A binder for this site has to cover exposed leucine, isoleucine, valine and methionine side chains while accommodating the polar and charged groups that lie among them. The target was a putative pre-16S rRNA nuclease from the Nitrospinae/Tectomicrobia group, possibly a single domain of it. All structures and binding effects described here were predicted by computation, and none was measured.

Target sequence: MSHPRILGMDFGEKRIGLAISDSLGLTSQPLGLIERRSDAQLLEEMSGIIREHHVHLLVVGHPVGLSNRDTSIAKRTRRVVKFLRNNLEIPIEKWDERLSTTQADRVLNEMETRPSRKRKKRDVIAAQLILQAYLDRQNMKRPIPHD

Starting minibinder, 63 residues: QDRETARVYFYVHYLNFKTVERRLRREAASGDPAAARRLLRAFRAEWRRIVRPYRKNQPFLFQ

Structure prediction before any mutation:
Amino acid sequence: MSHPRILGMDFGEKRIGLAISDSLGLTSQPLGLIERRSDAQLLEEMSGIIREHHVHLLVVGHPVGLSNRDTSIAKRTRRVVKFLRNNLEIPIEKWDERLSTTQADRVLNEMETRPSRKRKKRDVIAAQLILQAYLDRQNMKRPIPHD
Amino acid sequence: QDRETARVYFYVHYLNFKTVERRLRREAASGDPAAARRLLRAFRAEWRRIVRPYRKNQPFLFQ
């Protein structure tokens, strides 16, 4: 039997970035994007991914430190997470994503990514980094006492 | 365009791989060496499986 997978998710303005754990639960891999059209469409695509990859946990980035313009996105994200929690059969854990977006932008800048495609890549990379941080915490041999 | 996306995602995955590999090597040196070495071998095998399509389709990543 394959090891159950963990799915990482980052909410962008128009898209949702996805990442998935490797078969050993040690590193995150890019998975793709979902266009945000409707709650029903999102649920259908998420259910398919969960079934296909045997996902047992969803880790969702939680937007914090937002400007006034970003307040509506944070509200929509919380509403969508609540909708998914009520309709998916796997648990959802929230993860503080304040650093992952900055890290994603740094990676894209270092790789000289063209601006027209930067936004889509950023959402997937942010999901990768969110999931990787979660995996690193779960796989630590000894928790840091003061965390 | 697909190549550029593959390059960026591979770079992030590679950085994550190196970080985890370094941790496992440290644990193999100081903890339960047999268990840590088994996991490190499995992890390197998983990485080889993950990179195989990149070696075939984007060989420039491995220069």

The binder's first helix lay along the target's helices and an adjoining strand, while its second met the target loop around Leu24 and Leu26. Every swap was made in the binder, on the best design so far, and judged against that design.

The first design had asparagine in place of Glu46, a second-helix residue that hydrogen-bonded to the side chain and backbone of the target's Ser23 and rested against Leu24. Predicted stability was essentially unchanged, and the swap was not kept. Asparagine lost the backbone bond but retained the rest, suggesting that a neutral polar group could serve here.

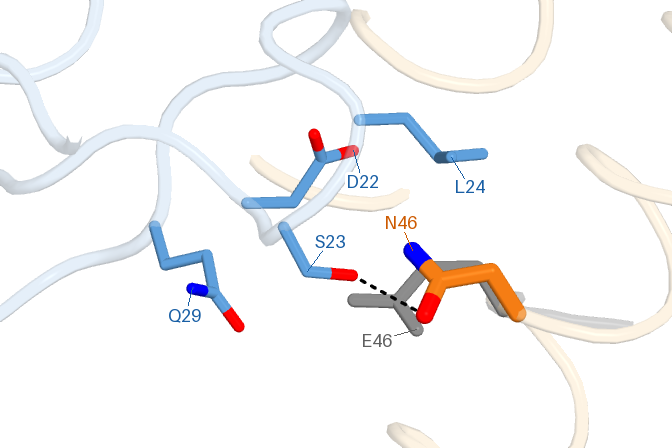
Asparagine in place of Glu46 near target Ser23 and Leu24, with the old side chain gray, the new one orange and target residues blue. Here and below, any dashes link polar atoms that lie close in one sampled model; the text follows the consensus of the predictions, so the two can differ.

Next came asparagine in place of Val12, with histidine in place of Glu46. Val12, in the first helix, nestled among the target's Val107, Ile125 and Gln128, while Glu46 held Ser23. The pair was predicted to destabilize the complex greatly, leaving no reliable binding arrangement. Burying an amide in a largely nonpolar patch may have been costly, though the histidine could also have contributed.

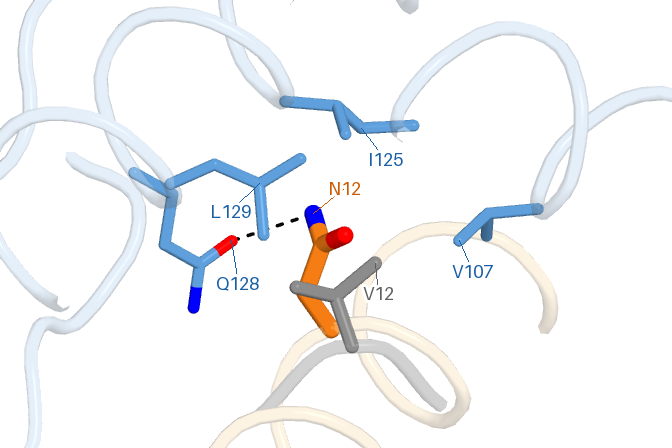
Asparagine in place of Val12, with target Val107, Ile125, Gln128 and Leu129.

Arginine in place of Ala34 altered a second-helix position with no lasting target contact. The complex was predicted to be about as stable as before, and alanine stayed. Arginine found no partner either, although the binder's His13 lost its hydrogen bond to the target's Thr27.

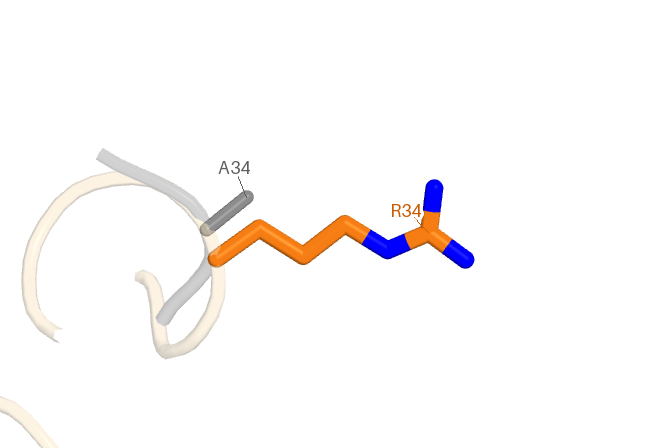
Arginine in place of Ala34, with no target residue close enough to draw.

Histidine in place of Arg44 changed another second-helix residue that stood clear of the target. This was predicted to stabilize the complex, and the design became the best so far. Histidine also stayed clear, so contacts did not explain the gain.

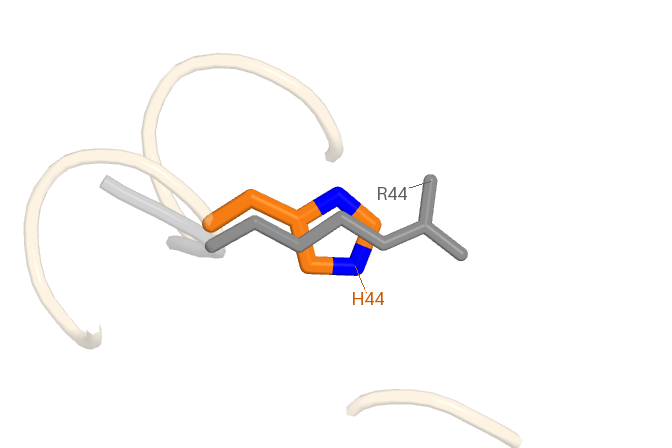
Histidine in place of Arg44, with no target residue within drawing range.

Phenylalanine in place of Tyr11 was combined with glycine in place of Ala35. The first-helix tyrosine lay against the target's Val107 and Met111, and the second-helix alanine against its His146. A large destabilization was predicted, with no dependable placement of the binder. Glycine may have loosened the helix, or the tyrosine's hydroxyl may have mattered.

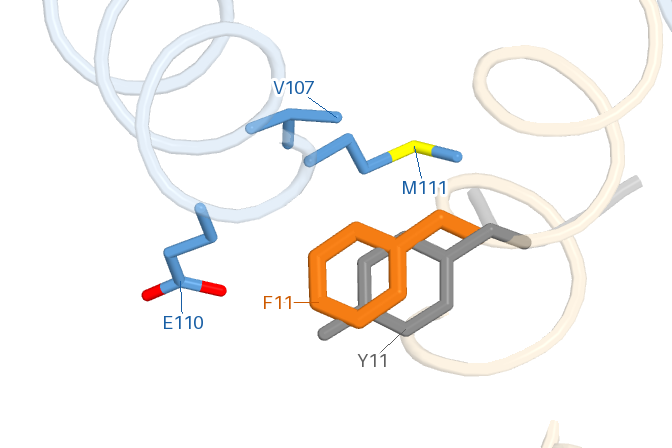
Phenylalanine in place of Tyr11, beside target Val107, Glu110 and Met111.

Another design carried histidine in place of Thr5 and serine in place of Val20, both in the first helix. Thr5 touched the target's Lys121, and Val20 its Leu26 and Thr27. These swaps were predicted to destabilize the complex severely, and its geometry became uncertain. Serine perhaps left Leu26 poorly covered, or histidine crowded the lysine.

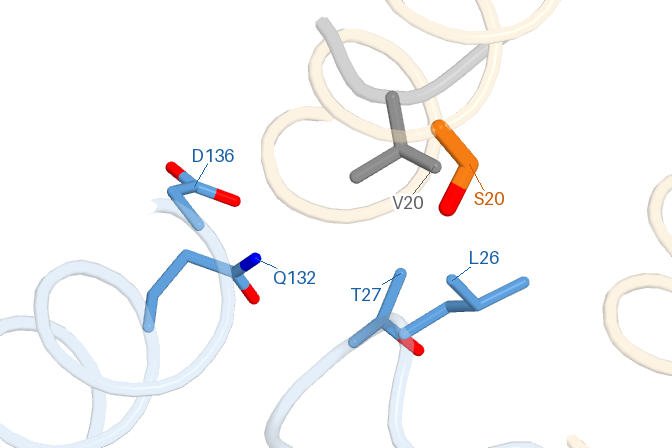
Serine in place of Val20, overlaid on the earlier pose near target Leu26 and Thr27.

Arginine in place of Asn16 came with leucine in place of Phe43. Asn16, in the first helix, met the target's Gln132, while Phe43, in the second, covered its Leu24, Leu26 and Thr27. The prediction was a far less stable complex without a trustworthy structure. Either a bulky charge at 16 or the missing ring at 43 could have been responsible.

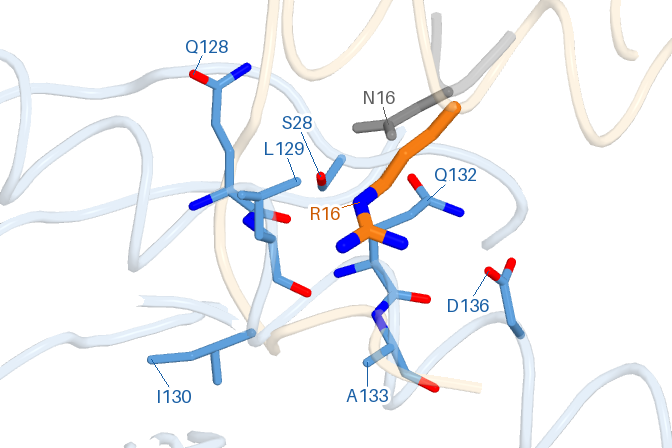
Arginine in place of Asn16, overlaid on the earlier pose near target Gln128, Leu129 and Gln132.

Glycine in place of Tyr11 removed the side chain lying over the target's Val107 and Met111. By itself, this was predicted to destabilize the complex greatly, and no convincing fit emerged. Glycine probably both uncovered that surface and made the helix too flexible.

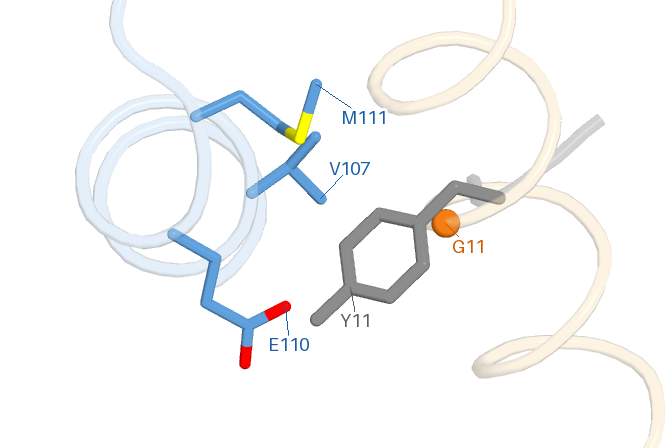
Glycine in place of Tyr11, beside target Val107, Glu110 and Met111.

Arginine in place of Phe43 was then paired with valine in place of Ile50. Phe43 sat on the target's leucine-bearing loop, and Ile50, further along the second helix, grazed its Asp22 and Gln29. The complex was predicted to lose much of its stability, and the binder had no secure position. A long, charged side chain may have suited the leucines poorly, but its effect was not separated from the valine's.

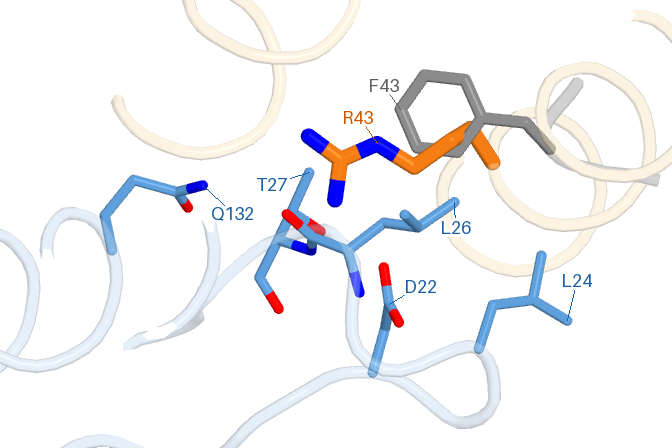
Arginine in place of Phe43, overlaid on the earlier pose near target Leu24, Leu26 and Thr27.

Tryptophan in place of Tyr9 enlarged a first-helix ring set among the target's Pro30, Lys121, Val124 and Ile125. Strong destabilization was predicted, with no well-defined complex. The pocket was probably too tight for the larger ring, or depended on tyrosine's hydroxyl.

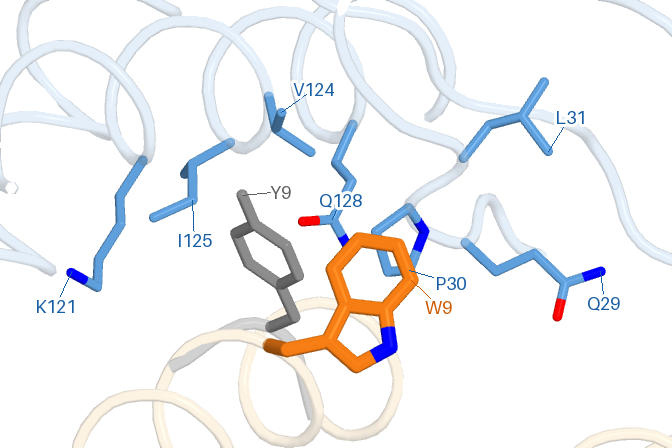
Tryptophan in place of Tyr9, overlaid on the earlier pose among target Pro30, Lys121, Val124 and Ile125.

Histidine in place of Phe43 put a smaller, more polar ring over the target's Leu24, Leu26 and Thr27. The swap was predicted to stabilize the complex and was carried forward. Histidine only brushed those residues, and the binder's Val20 lost touch with Thr27. However, the binder's Tyr9 gained a backbone hydrogen bond to the target's Gln128, Val12 reached Leu129, and His13 reached Pro30. The smaller ring may have let the first helix settle more snugly.

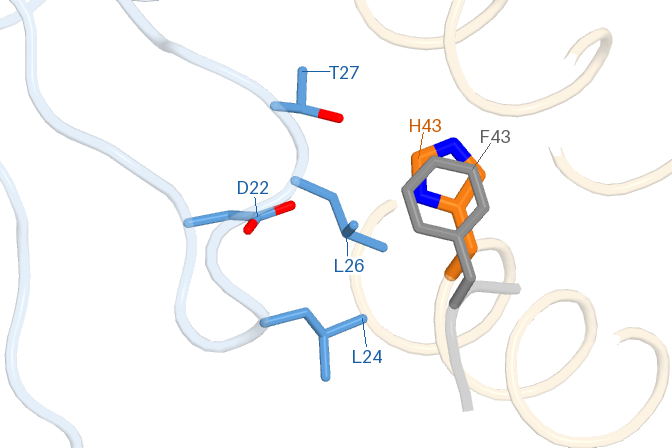
Histidine in place of Phe43, with target Asp22, Leu24, Leu26 and Thr27.

Aspartate in place of Glu4 was tried with isoleucine in place of Leu15, both in the first helix. Glu4 formed a salt bridge with the target's Lys121, hydrogen-bonded to the Arg114 backbone and touched Thr113, whereas Leu15 had no regular partner. The pair was predicted to destabilize the complex. Aspartate made only glancing contact with Arg114 and Lys121, isoleucine made none, and the binder's Tyr9 lost its bond to Gln128. The shorter acid probably lacked reach, although isoleucine also favors helices less than leucine does.

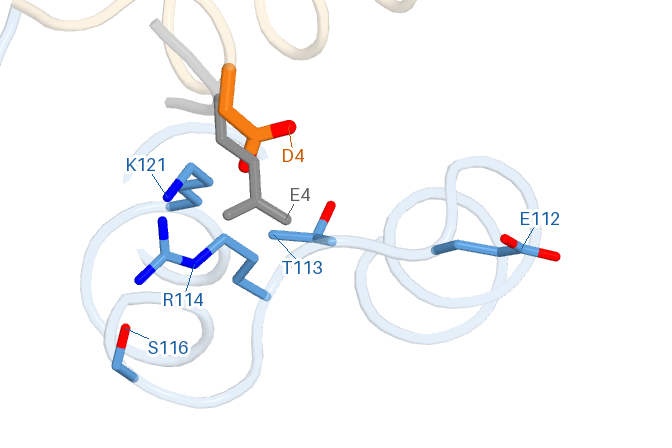
Aspartate in place of Glu4, near target Thr113, Arg114 and Lys121.

Alanine in place of Val8 accompanied lysine in place of Tyr11. Val8, in the first helix, touched the target's Met111, Lys121 and Ile125, and Tyr11 touched Val107 and Met111. Together they were predicted to stabilize the complex, and both were kept. Alanine retained only the Met111 contact, while lysine formed a salt bridge with the target's Glu110. Unlike glycine, lysine offers a helix-friendly chain with a charged tip, but the gain could equally have come from reduced bulk at 8.

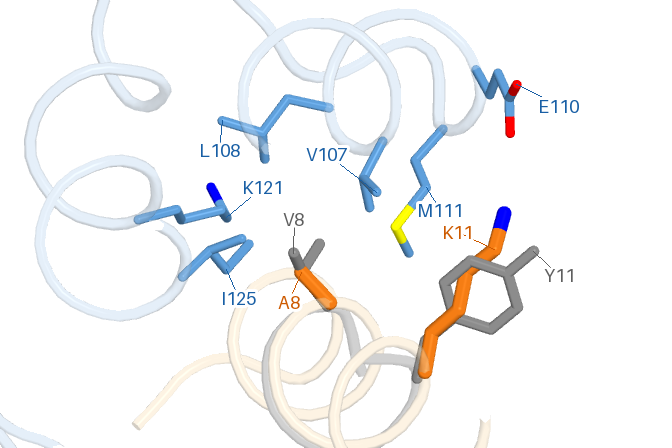
Alanine in place of Val8 and lysine in place of Tyr11, near target Val107, Glu110, Met111 and Ile125.

Tyrosine in place of Arg7 and leucine in place of Arg23 changed two peripheral first-helix residues. Arg7 skimmed the target's Met111, and Arg23 its Leu26, Asn139 and Met140. The design was predicted to destabilize the complex sharply and gave no credible binding mode. Such light contacts did not account for so large a loss.

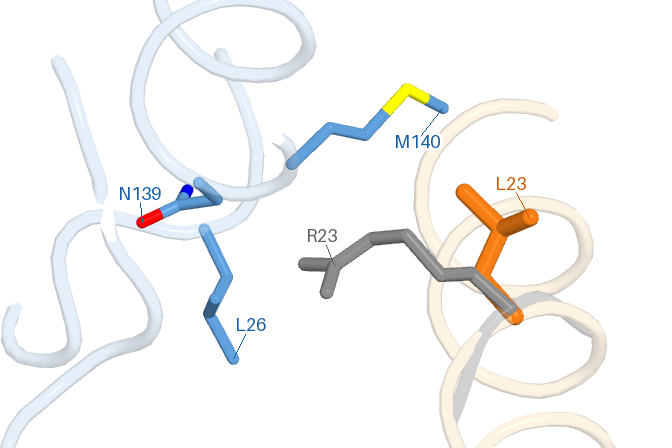
Leucine in place of Arg23, overlaid on the earlier pose near target Leu26, Asn139 and Met140.

Valine in place of Phe17 shrank a first-helix residue that just reached the target's Thr27. Predicted stability fell steeply, and the binder could not be placed reliably. With so little target contact at stake, the ring may have been supporting the binder's own fold.

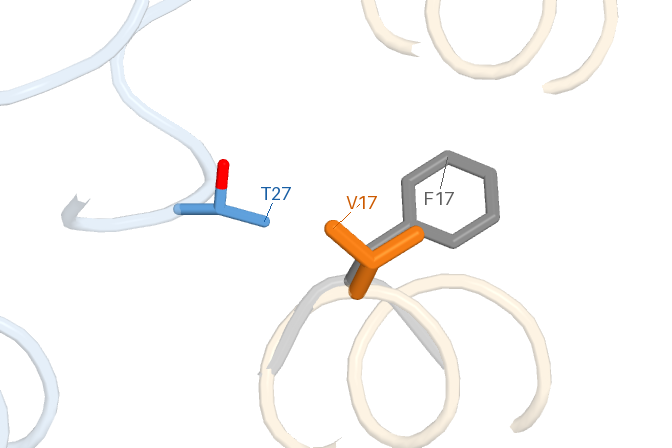
Valine in place of Phe17, next to target Thr27.

Leucine in place of Asn16 was joined by arginine in place of Pro53. Asn16 lay against the target's Gln132, and Pro53, in the second helix, had no persistent contact. This combination was predicted to stabilize the complex and became the best design so far. Leucine touched the target's Leu129 as well as Gln132, and arginine grazed Gln29. Meanwhile, the binder lost its Lys11 salt bridge, its Tyr9 backbone bond and Val12's contact with Leu129. Better nonpolar packing at 16 or a helix freed of proline may have outweighed those losses.

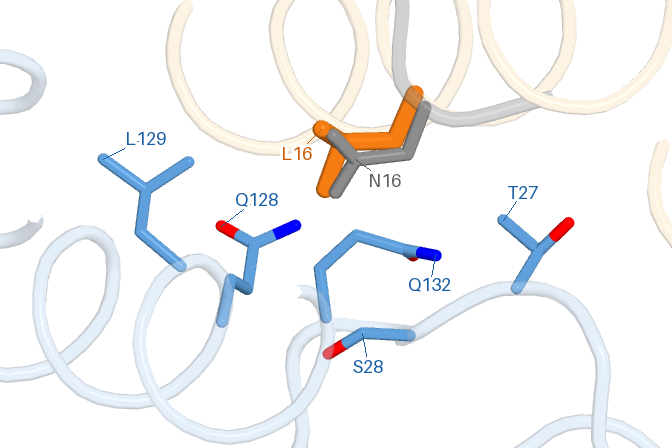
Leucine in place of Asn16, with target Gln128, Leu129 and Gln132.

Proline in place of Arg23 changed a residue in light contact with the target's Leu26 and Asn139. The swap was predicted to destabilize the complex greatly. Proline made no lasting contact, and the binder's Val12 parted from the target's Gln128. Lacking a backbone amide hydrogen, proline probably distorted the first helix.

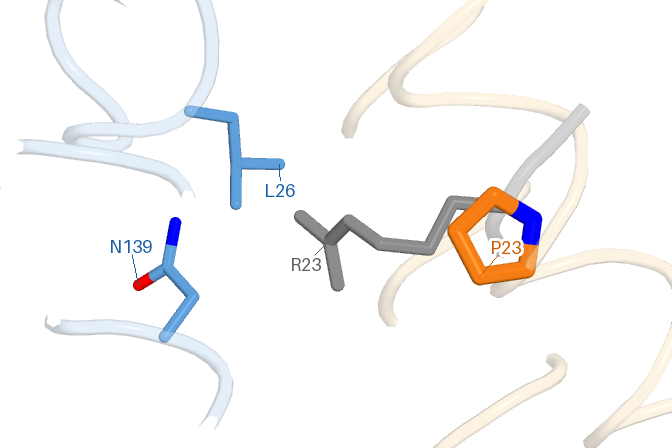
Proline in place of Arg23, near target Leu26 and Asn139.

Serine in place of Ala8 added a hydroxyl beside the target's Met111. Stability was predicted to stay about level, so alanine remained. Serine kept that contact and hydrogen-bonded to the target's Lys121, while the binder's Ala35 reached Ile144. The new bond may only have repaid the cost of taking the hydroxyl out of water.

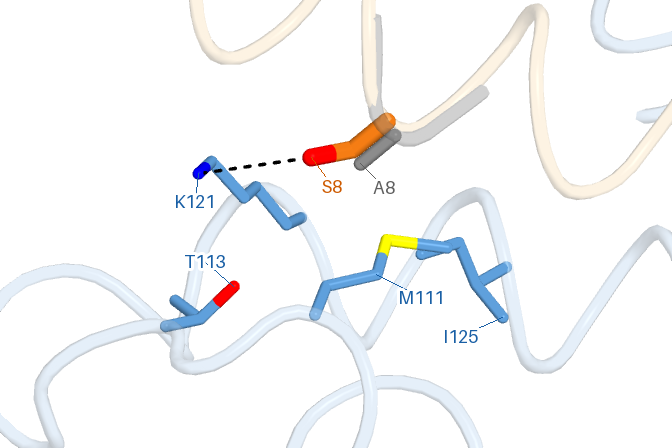
Serine in place of Ala8, with target Met111, Thr113, Lys121 and Ile125.

Asparagine in place of Leu16 was combined with arginine in place of Glu46. Leu16 touched the target's Leu129 and Gln132, and Glu46 bonded to Ser23 and lay against Leu24 and the like-charged Asp22. A large destabilization was predicted, with no reliable arrangement of the partners. Because earlier designs had tolerated Asn16, arginine was the likelier cause, perhaps too long for the Ser23 site despite the acid nearby.

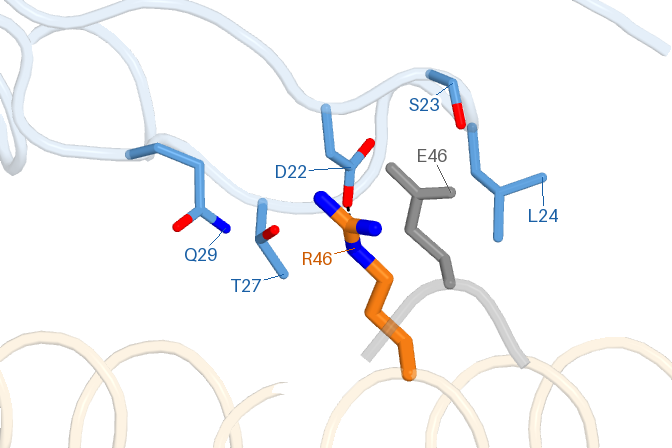
Arginine in place of Glu46, near target Asp22, Ser23 and Leu24.

The best design overall carried Ala8, Lys11, Leu16, His43, His44 and Arg53. It was predicted to form a far more stable complex than the starting binder, with a confidently modelled interface.

Final sequence: QDRETARAYFKVHYLLFKTVERRLRREAASGDPAAARRLLRAHHAEWRRIVRRYRKNQPFLFQ

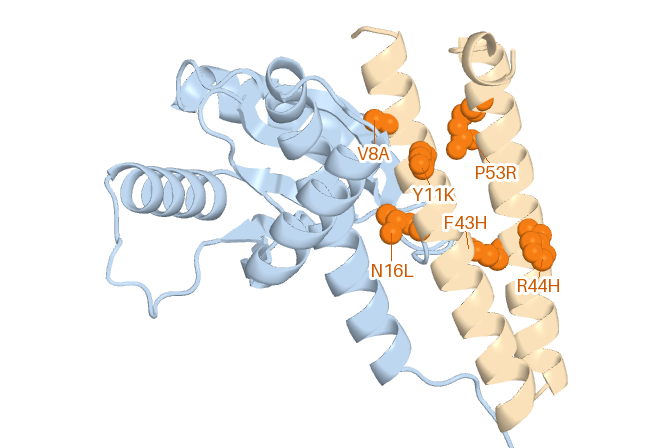
The final complex, with the target pale blue, the binder pale orange and side chains that differ from the start as orange spheres.

The predictions favored a first helix with tyrosine at 9 in the pocket between the target's Pro30 and Ile125, and nonpolar side chains at 12, 16 and 20 against its Val107, Leu129 and Leu26. Glutamate at binder position 4 reached the target's Arg117 and Lys121, while a small residue at 8 and lysine at 11 lay against Met111. On the second helix, they favored histidine at 43 beside the target's Leu26, and glutamate or asparagine at 46 to bond with Ser23. Histidine at 44 and arginine at 53 belonged to the favored design without a clear interface role.

The clearest swaps to avoid, by these predictions, were tryptophan at binder position 9, glycine at 11, valine at 17 and proline at 23. Aspartate at 4, polar residues at 12 or 20, and arginine at 16, 43 or 46 were also suspect, though each was seen only alongside another swap.